The target is an acylphosphatase from Bacillota, a member of a family of small enzymes that hydrolyze acyl phosphates; the sequence shown may be one domain of a longer protein.

Target sequence: MELVSAHVFISGVVQGVYYRGSLQKEALENQVYGWTRNLPDGRVEALLQGSKENVEAVIHWAESGPSRARVDKVEVEWEEPVETYDSFDIIG

The binder is a 91-residue minibinder, and its starting version is the first baseline.

Starting design: QLTPLERRFRKLRRTFLRARPLLEQAIRELRKSGGDEDSRIVVRHDIRYIFRIAAVMRRVLREMRRAGSPAYRSARRWFRRSFREVLRALQ

Co-folded model of the target and the binder:
Amino acid sequence: MELVSAHVFISGVVQGVYYRGSLQKEALENQVYGWTRNLPDGRVEALLQGSKENVEAVIHWAESGPSRARVDKVEVEWEEPVETYDSFDIIG
Amino acid sequence: QLTPLERRFRKLRRTFLRARPLLEQAIRELRKSGGDEDSRIVVRHDIRYIFRIAAVMRRVLREMRRAGSPAYRSARRWFRRSFREVLRALQ
């Protein structure tokens, strides 16, 4: 199984709606590790690492998010893994 | 036409360029907070991440040199300049 990383930026009404907590739960349920944080410009940023299938599943979920969110755009950049994660952390 | 090594270096360059403003933002937040622990944790995370990207990029540059890649000198020059900017941000 090949390890992939996706660097993701989520735009919309995505802060203050439990988006990062919901993303953490979804990622862990799919064996996807990495981190997420809020950005000062109102977006949510994440690094998602796992199998391509599992990362794509989490990205698909991210297009909707939790019920209180309104997701306008999910930007994805596929990156070479430069380290391995064994947890999914909310870092800011 | 780009070789596989040159394509790999360009992908790492994009990763590096995306990581740099995150670190710069984290440093700005650390300074605004007066050095609080939560901000220090984010800065440490961002430093570790960009340094790991840089380590992989150095390895790819060595492979490009050994392979005689015509892109080696320009890629090395770009990397050295760009990493110096990271070091400057850490001062």

Two binder helices form the interface. From helix 1, Arg8, Arg14 and Arg18 form salt bridges with the target's Glu80, Glu77 and Glu79 respectively, while Leu12 lies against Glu80, Thr15 against Glu79 and Gln25 against Pro40. From helix 2, His45 hydrogen-bonds to the target's Trp35 and also covers Trp35 and Ile91; Asp46 pairs with Arg37, and Arg48 and Arg52 pair with Glu83. Tyr49 sits over the target's Leu47 and Val82 and hydrogen-bonds to Glu79, while Ile53 and Val56 close over Val82. The target site is thus a largely acidic surface with an apolar patch around Val82 and a basic spot at Arg37. Each design below is compared with the baseline, meaning the best design so far. Structures and binding effects alike are computed, and however plausible they look, none has been measured.

The first design carries the substitution Arg52→Tyr in helix 2. In the baseline, Arg52 lies along the target's Val82 and Glu83 and forms a salt bridge with Glu83. Binding after Arg52→Tyr is predicted to be weaker, so the baseline keeps Arg52. The model does not place the tyrosine reliably. A likely reason for the loss is that tyrosine has no positive charge to offer the target's Glu83.

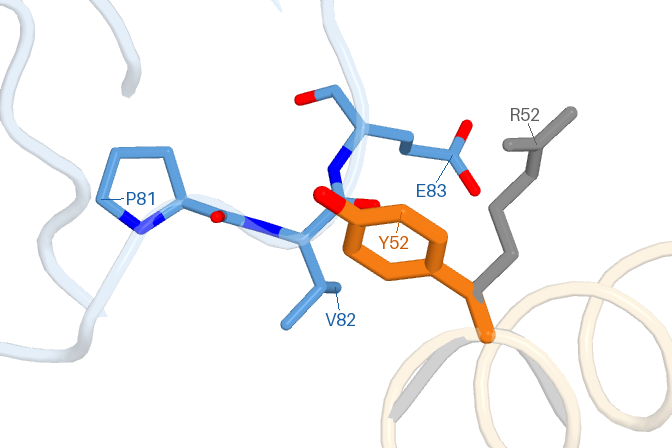
Close-up of Arg52→Tyr laid onto the earlier design's pose, with the old side chain in gray, the new one in orange and the target's Pro81, Val82 and Glu83 in blue. The close-ups each come from a single predicted structure, whose polar contacts are dashed; the description keeps to bonds found in a majority of the models.

The next design has Asp38→Thr, near the start of helix 2, where the aspartate has no lasting contact with the target. Should Asp38→Thr be made, recognition of the target is predicted to improve, and the substitution is carried forward into a new baseline. The threonine makes no lasting contact either, so the contacts do not explain the gain.

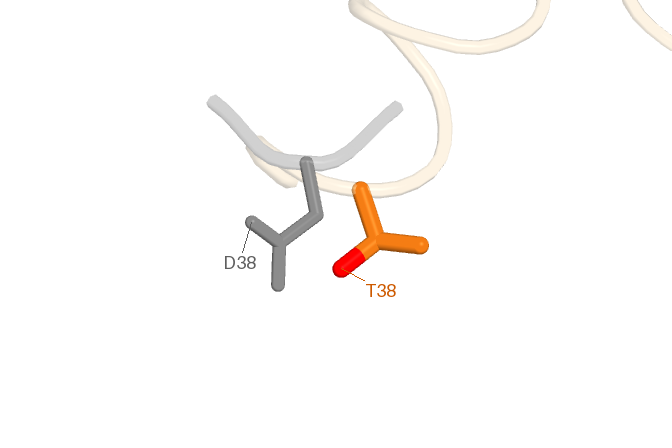
Close-up of Asp38→Thr, with no target residue close enough to be drawn.

In helix 1, the substitution Arg18→Asn replaces a side chain that, in the current baseline, lies against the target's Glu77. What Arg18→Asn is predicted to do to binding is weaken it greatly; Arg18 stays. The asparagine has no dependable modelled position. It is shorter than arginine and uncharged, which probably leaves it poorly equipped to engage the acidic residues here.

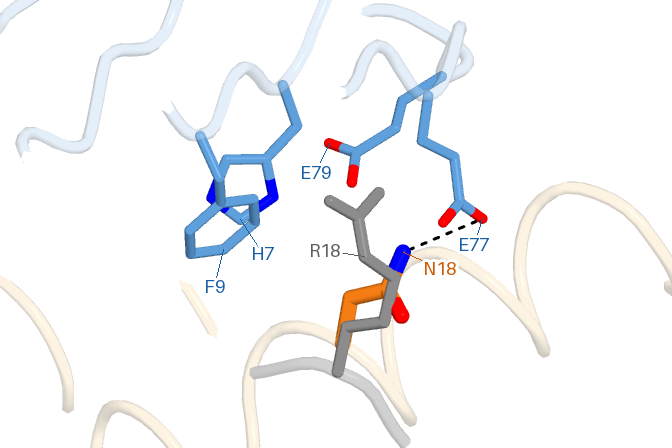
Close-up of Arg18→Asn, with the target's His7, Phe9, Glu77 and Glu79.

Thr15→His falls one helical turn earlier in helix 1. The baseline threonine rests on the target's Glu79. The binder with Thr15→His is predicted to underperform the baseline, which therefore retains Thr15. The histidine's placement is uncertain in the model, perhaps because its ring is bulkier than the space threonine occupies.

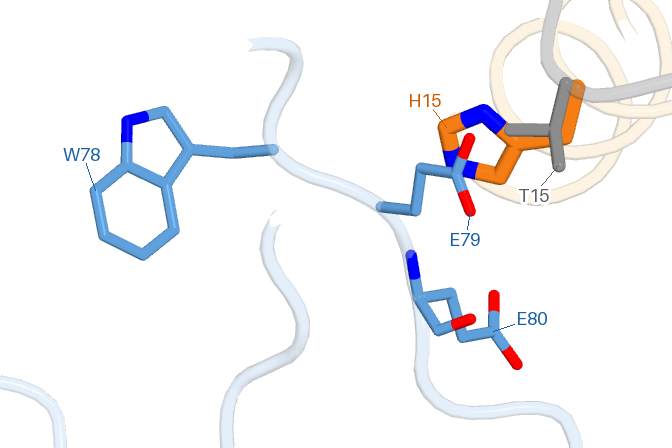
Close-up of Thr15→His, with the target's Trp78, Glu79 and Glu80.

Val42→Asn alters a position in helix 2 where the baseline valine makes only marginal contact with the target's Arg37 and Ile91. In terms of binding, Val42→Asn is predicted to be a large improvement over the baseline, and the asparagine is carried forward. It now hydrogen-bonds to the target's Arg37. A polar side chain plausibly suits the surroundings of a charged arginine better than an aliphatic one.

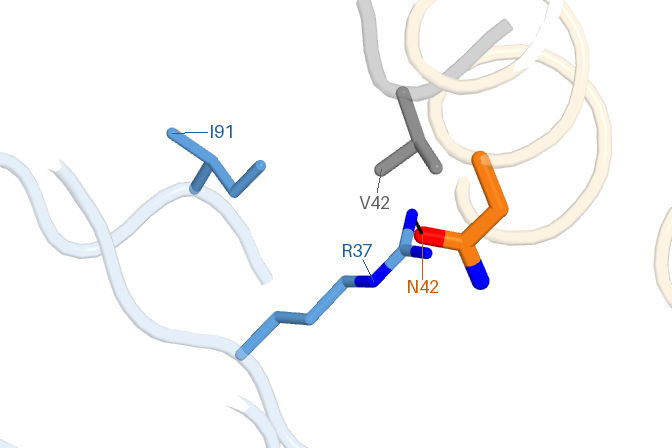
Close-up of Val42→Asn, with the target's Arg37 and Ile91.

Position 18 is changed again, this time by Arg18→Lys, which keeps the positive charge. The baseline arginine still lies against the target's Glu77. Binding after Arg18→Lys is predicted to be far weaker, and the baseline is unchanged. The lysine nonetheless touches the target's Glu77 and forms a salt bridge with it, while binder Arg52 loses its contact with the target's Val82. Charge alone therefore appears insufficient at position 18; the larger head group of arginine may matter as well.

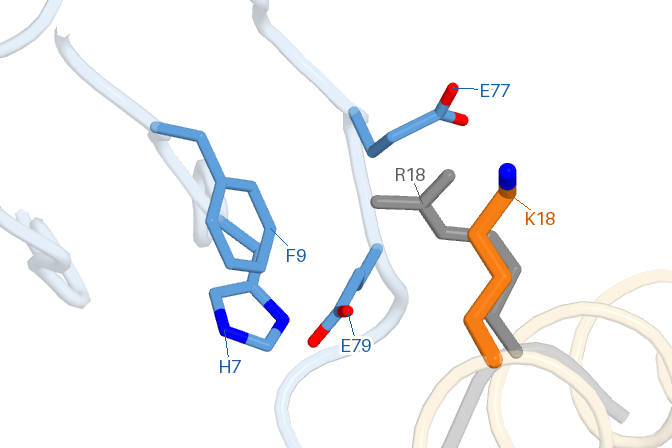
Close-up of Arg18→Lys, with the target's His7, Phe9, Glu77 and Glu79.

Leu22→Val trims a helix 1 side chain that, in the baseline, sits against the target's Phe9. Should Leu22→Val be made, recognition of the target is predicted to deteriorate, so Leu22 remains. The valine leaves Phe9 and only grazes the target's Arg37 and Glu45. Being smaller, it probably cannot fill the space beside the aromatic ring.

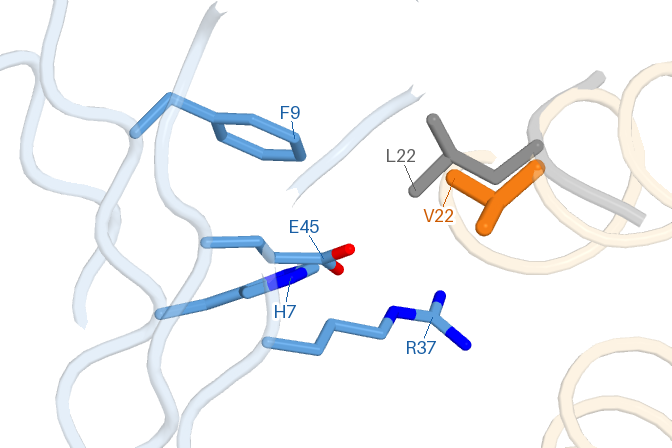
Close-up of Leu22→Val, with the target's His7, Phe9, Arg37 and Glu45.

Leu12→Ala shortens another helix 1 leucine, one that covers part of the target's Glu80 in the baseline. What Leu12→Ala is predicted to do to binding is weaken it greatly, and the leucine is kept. The model gives no trustworthy placement for the alanine. The likely cost is the apolar bulk that leucine supplies and alanine lacks.

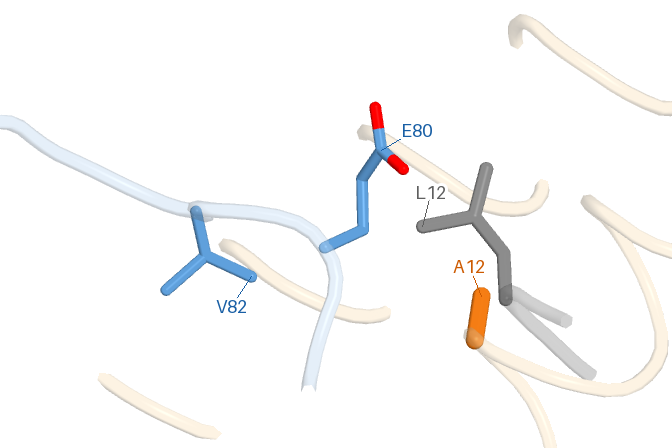
Close-up of Leu12→Ala, with the target's Glu80 and Val82.

Tyr49→Ser acts on the middle of helix 2. In the baseline, Tyr49 hydrogen-bonds to the target's Glu79 and covers Val82. The binder with Tyr49→Ser is predicted to underperform the baseline, and Tyr49 stays. The serine keeps no lasting contact with the target, and binder Arg52 also comes away from the target's Val82. Serine is probably too small to replace the tyrosine's broad aromatic surface.

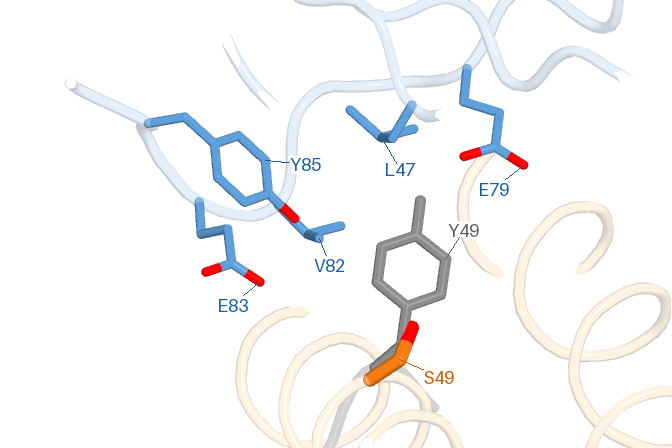
Close-up of Tyr49→Ser, with the target's Leu47, Glu79, Val82, Glu83 and Tyr85.

Thr15→Leu returns to the helix 1 threonine that rests on the target's Glu79, now with an aliphatic replacement. In terms of binding, Thr15→Leu is predicted to be a step backward from the baseline, which keeps the threonine. The leucine still rests on Glu79, so the contact list does not account for the loss. Leucine, like histidine, is bulkier than threonine, and that may be what this position tolerates poorly.

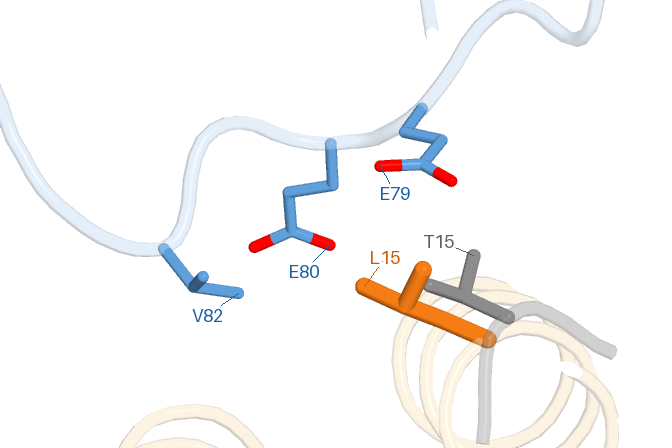
Close-up of Thr15→Leu, with the target's Glu79, Glu80 and Val82.

Leu12→Met exchanges the leucine over the target's Glu80 for another apolar side chain of similar size. Binding after Leu12→Met is predicted to be weaker, and Leu12 is retained. The methionine makes the same contact with Glu80, so the contacts give no explanation. Its more flexible chain may fit less well than leucine's branched one.

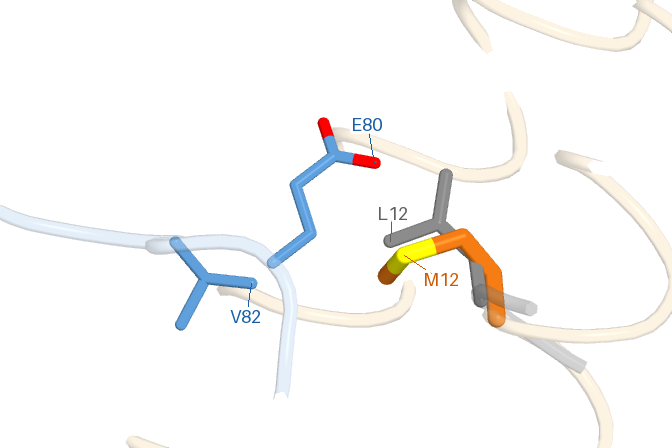
Close-up of Leu12→Met, with the target's Glu80 and Val82.

Arg18→Leu puts an uncharged, aliphatic side chain where the baseline arginine meets the target's Glu77. Should Arg18→Leu be made, recognition of the target is predicted to deteriorate sharply; Arg18 is kept. The leucine cannot be placed with confidence. It can form no salt bridge, which probably counts against it on so acidic a surface.

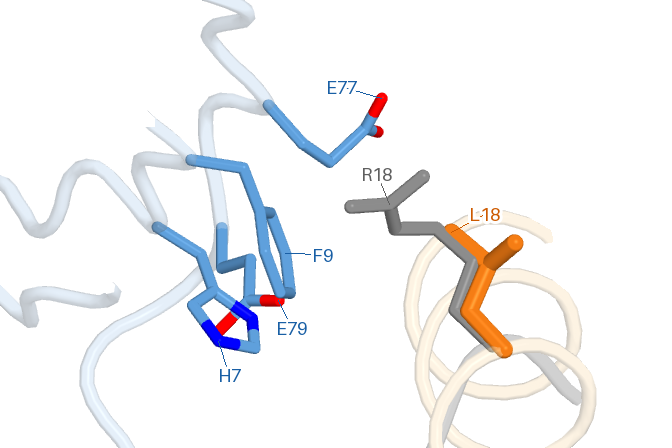
Close-up of Arg18→Leu laid onto the earlier design's pose, with the target's His7, Phe9, Glu77 and Glu79.

His45→Phe swaps one aromatic ring for another in helix 2. The baseline histidine hydrogen-bonds to the target's Trp35 and lies over both Trp35 and Ile91. What His45→Phe is predicted to do to binding is weaken it, so His45 stays. The phenylalanine still covers Trp35 and Ile91, but the hydrogen bond is gone. That lost polar contact is the likeliest cause.

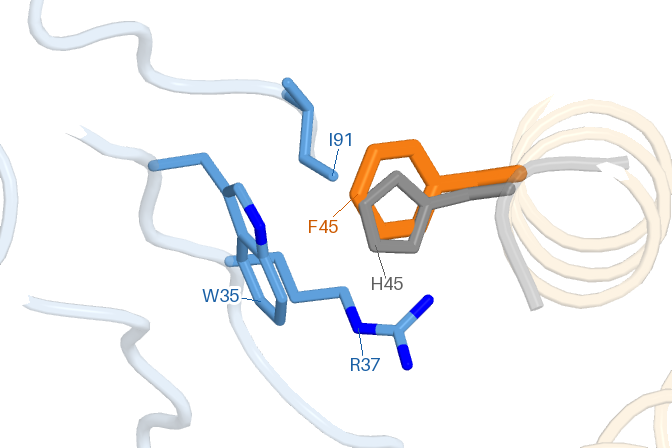
Close-up of His45→Phe, with the target's Trp35, Arg37 and Ile91.

Asn42→Arg revisits the asparagine that hydrogen-bonds to the target's Arg37 in the baseline. The binder with Asn42→Arg is predicted to match the baseline, more or less, and the asparagine is kept. The new arginine gives up the bond to the target's Arg37 and lies against Pro40 instead. One contact may simply offset the other.

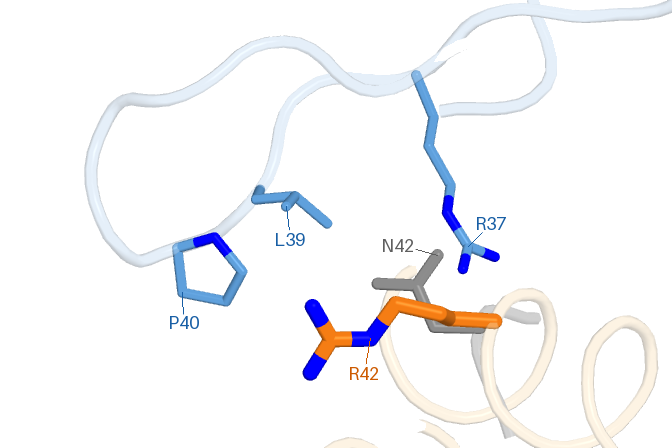
Close-up of Asn42→Arg, with the target's Arg37, Leu39 and Pro40.

Ala19→Tyr enlarges a helix 1 side chain that has no lasting contact with the target in the baseline. In terms of binding, Ala19→Tyr is predicted to be an improvement over the baseline, and the tyrosine is carried forward. It hydrogen-bonds to the target's His7 and Glu79 and lies against both, and binder Tyr49 gains contact with the target's Leu47 and Glu83. Tyrosine probably helps by combining a large ring with a polar hydroxyl.

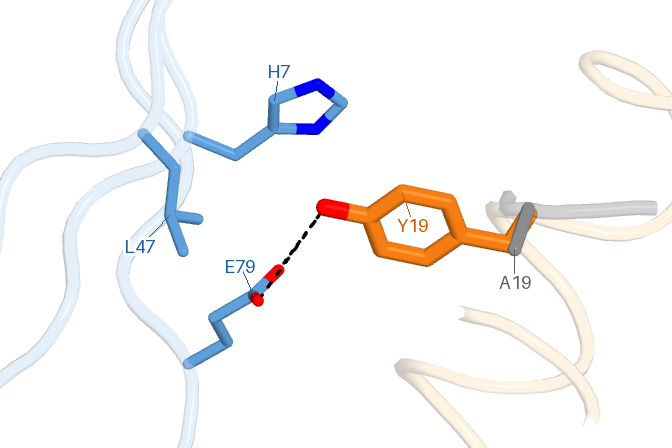
Close-up of Ala19→Tyr, with the target's His7, Leu47 and Glu79.

Gln25→Met changes a residue near the end of helix 1. The glutamine touches the target's Pro40 in the starting design but has no lasting contact in the current baseline. Binding after Gln25→Met is predicted to be about the same, and Gln25 is kept. The methionine does settle against Pro40, while binder Asn42 loses its packing against the target's Arg37. The apolar contact gained may be balanced by the one given up.

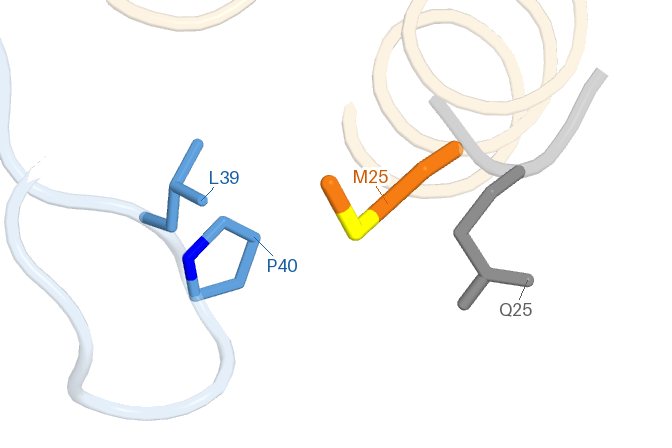
Close-up of Gln25→Met, with the target's Leu39 and Pro40.

The best design overall is therefore the starting binder with Asp38→Thr, Val42→Asn and Ala19→Tyr. It is predicted to bind far better than the starting design, and its modelled interface is confident.

Final design: QLTPLERRFRKLRRTFLRYRPLLEQAIRELRKSGGDETSRINVRHDIRYIFRIAAVMRRVLREMRRAGSPAYRSARRWFRRSFREVLRALQ

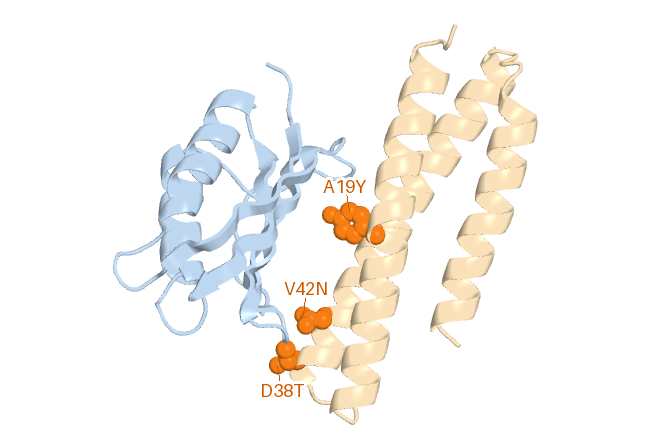
The whole final complex, with the target in pale blue, the binder in pale orange and the side chains that differ from the starting design as orange spheres.

Taken together, the predictions favor a binder that sets arginines and hydrogen-bonding side chains against this target's acidic strand, with well-fitted apolar residues between them. Position 18 is the most demanding: arginine is preferred, and asparagine, lysine and leucine all cost a great deal. In the final model Arg18 reaches the target's His7, Glu77 and Glu79 together. Arginine is also favored over tyrosine at position 52, beside the target's Val82 and Glu83.

Among the apolar positions, Leu12 is best left alone, since alanine is much worse and even methionine loses ground. Leu22 is preferred to valine beside the target's Phe9. Position 15 favors the compact threonine over histidine or leucine, so added bulk there is a risk even when contact with the target's Glu79 survives.

Aromatic side chains that can also hydrogen-bond do well. Tyrosine at 19 engages the target's His7 and Glu79, tyrosine at 49 is favored over serine, and histidine at 45 is favored over phenylalanine near the target's Trp35. Near the target's Arg37, position 42 wants a polar residue rather than valine, with asparagine and arginine about equal. Position 25 appears tolerant, as glutamine and methionine score alike. Threonine is favored over aspartate at 38, though for no reason visible in the contacts.

Arg8, Asp46, Arg48, Ile53 and Val56 also contact the target in the final model, but none of them is varied here, so their individual importance remains open. What the predictions advise against is removing arginine from position 18, shrinking the large side chains at 12, 22 and 49, and judging a substitution by its contacts alone: several replacements keep the old contact and are still predicted to bind less well.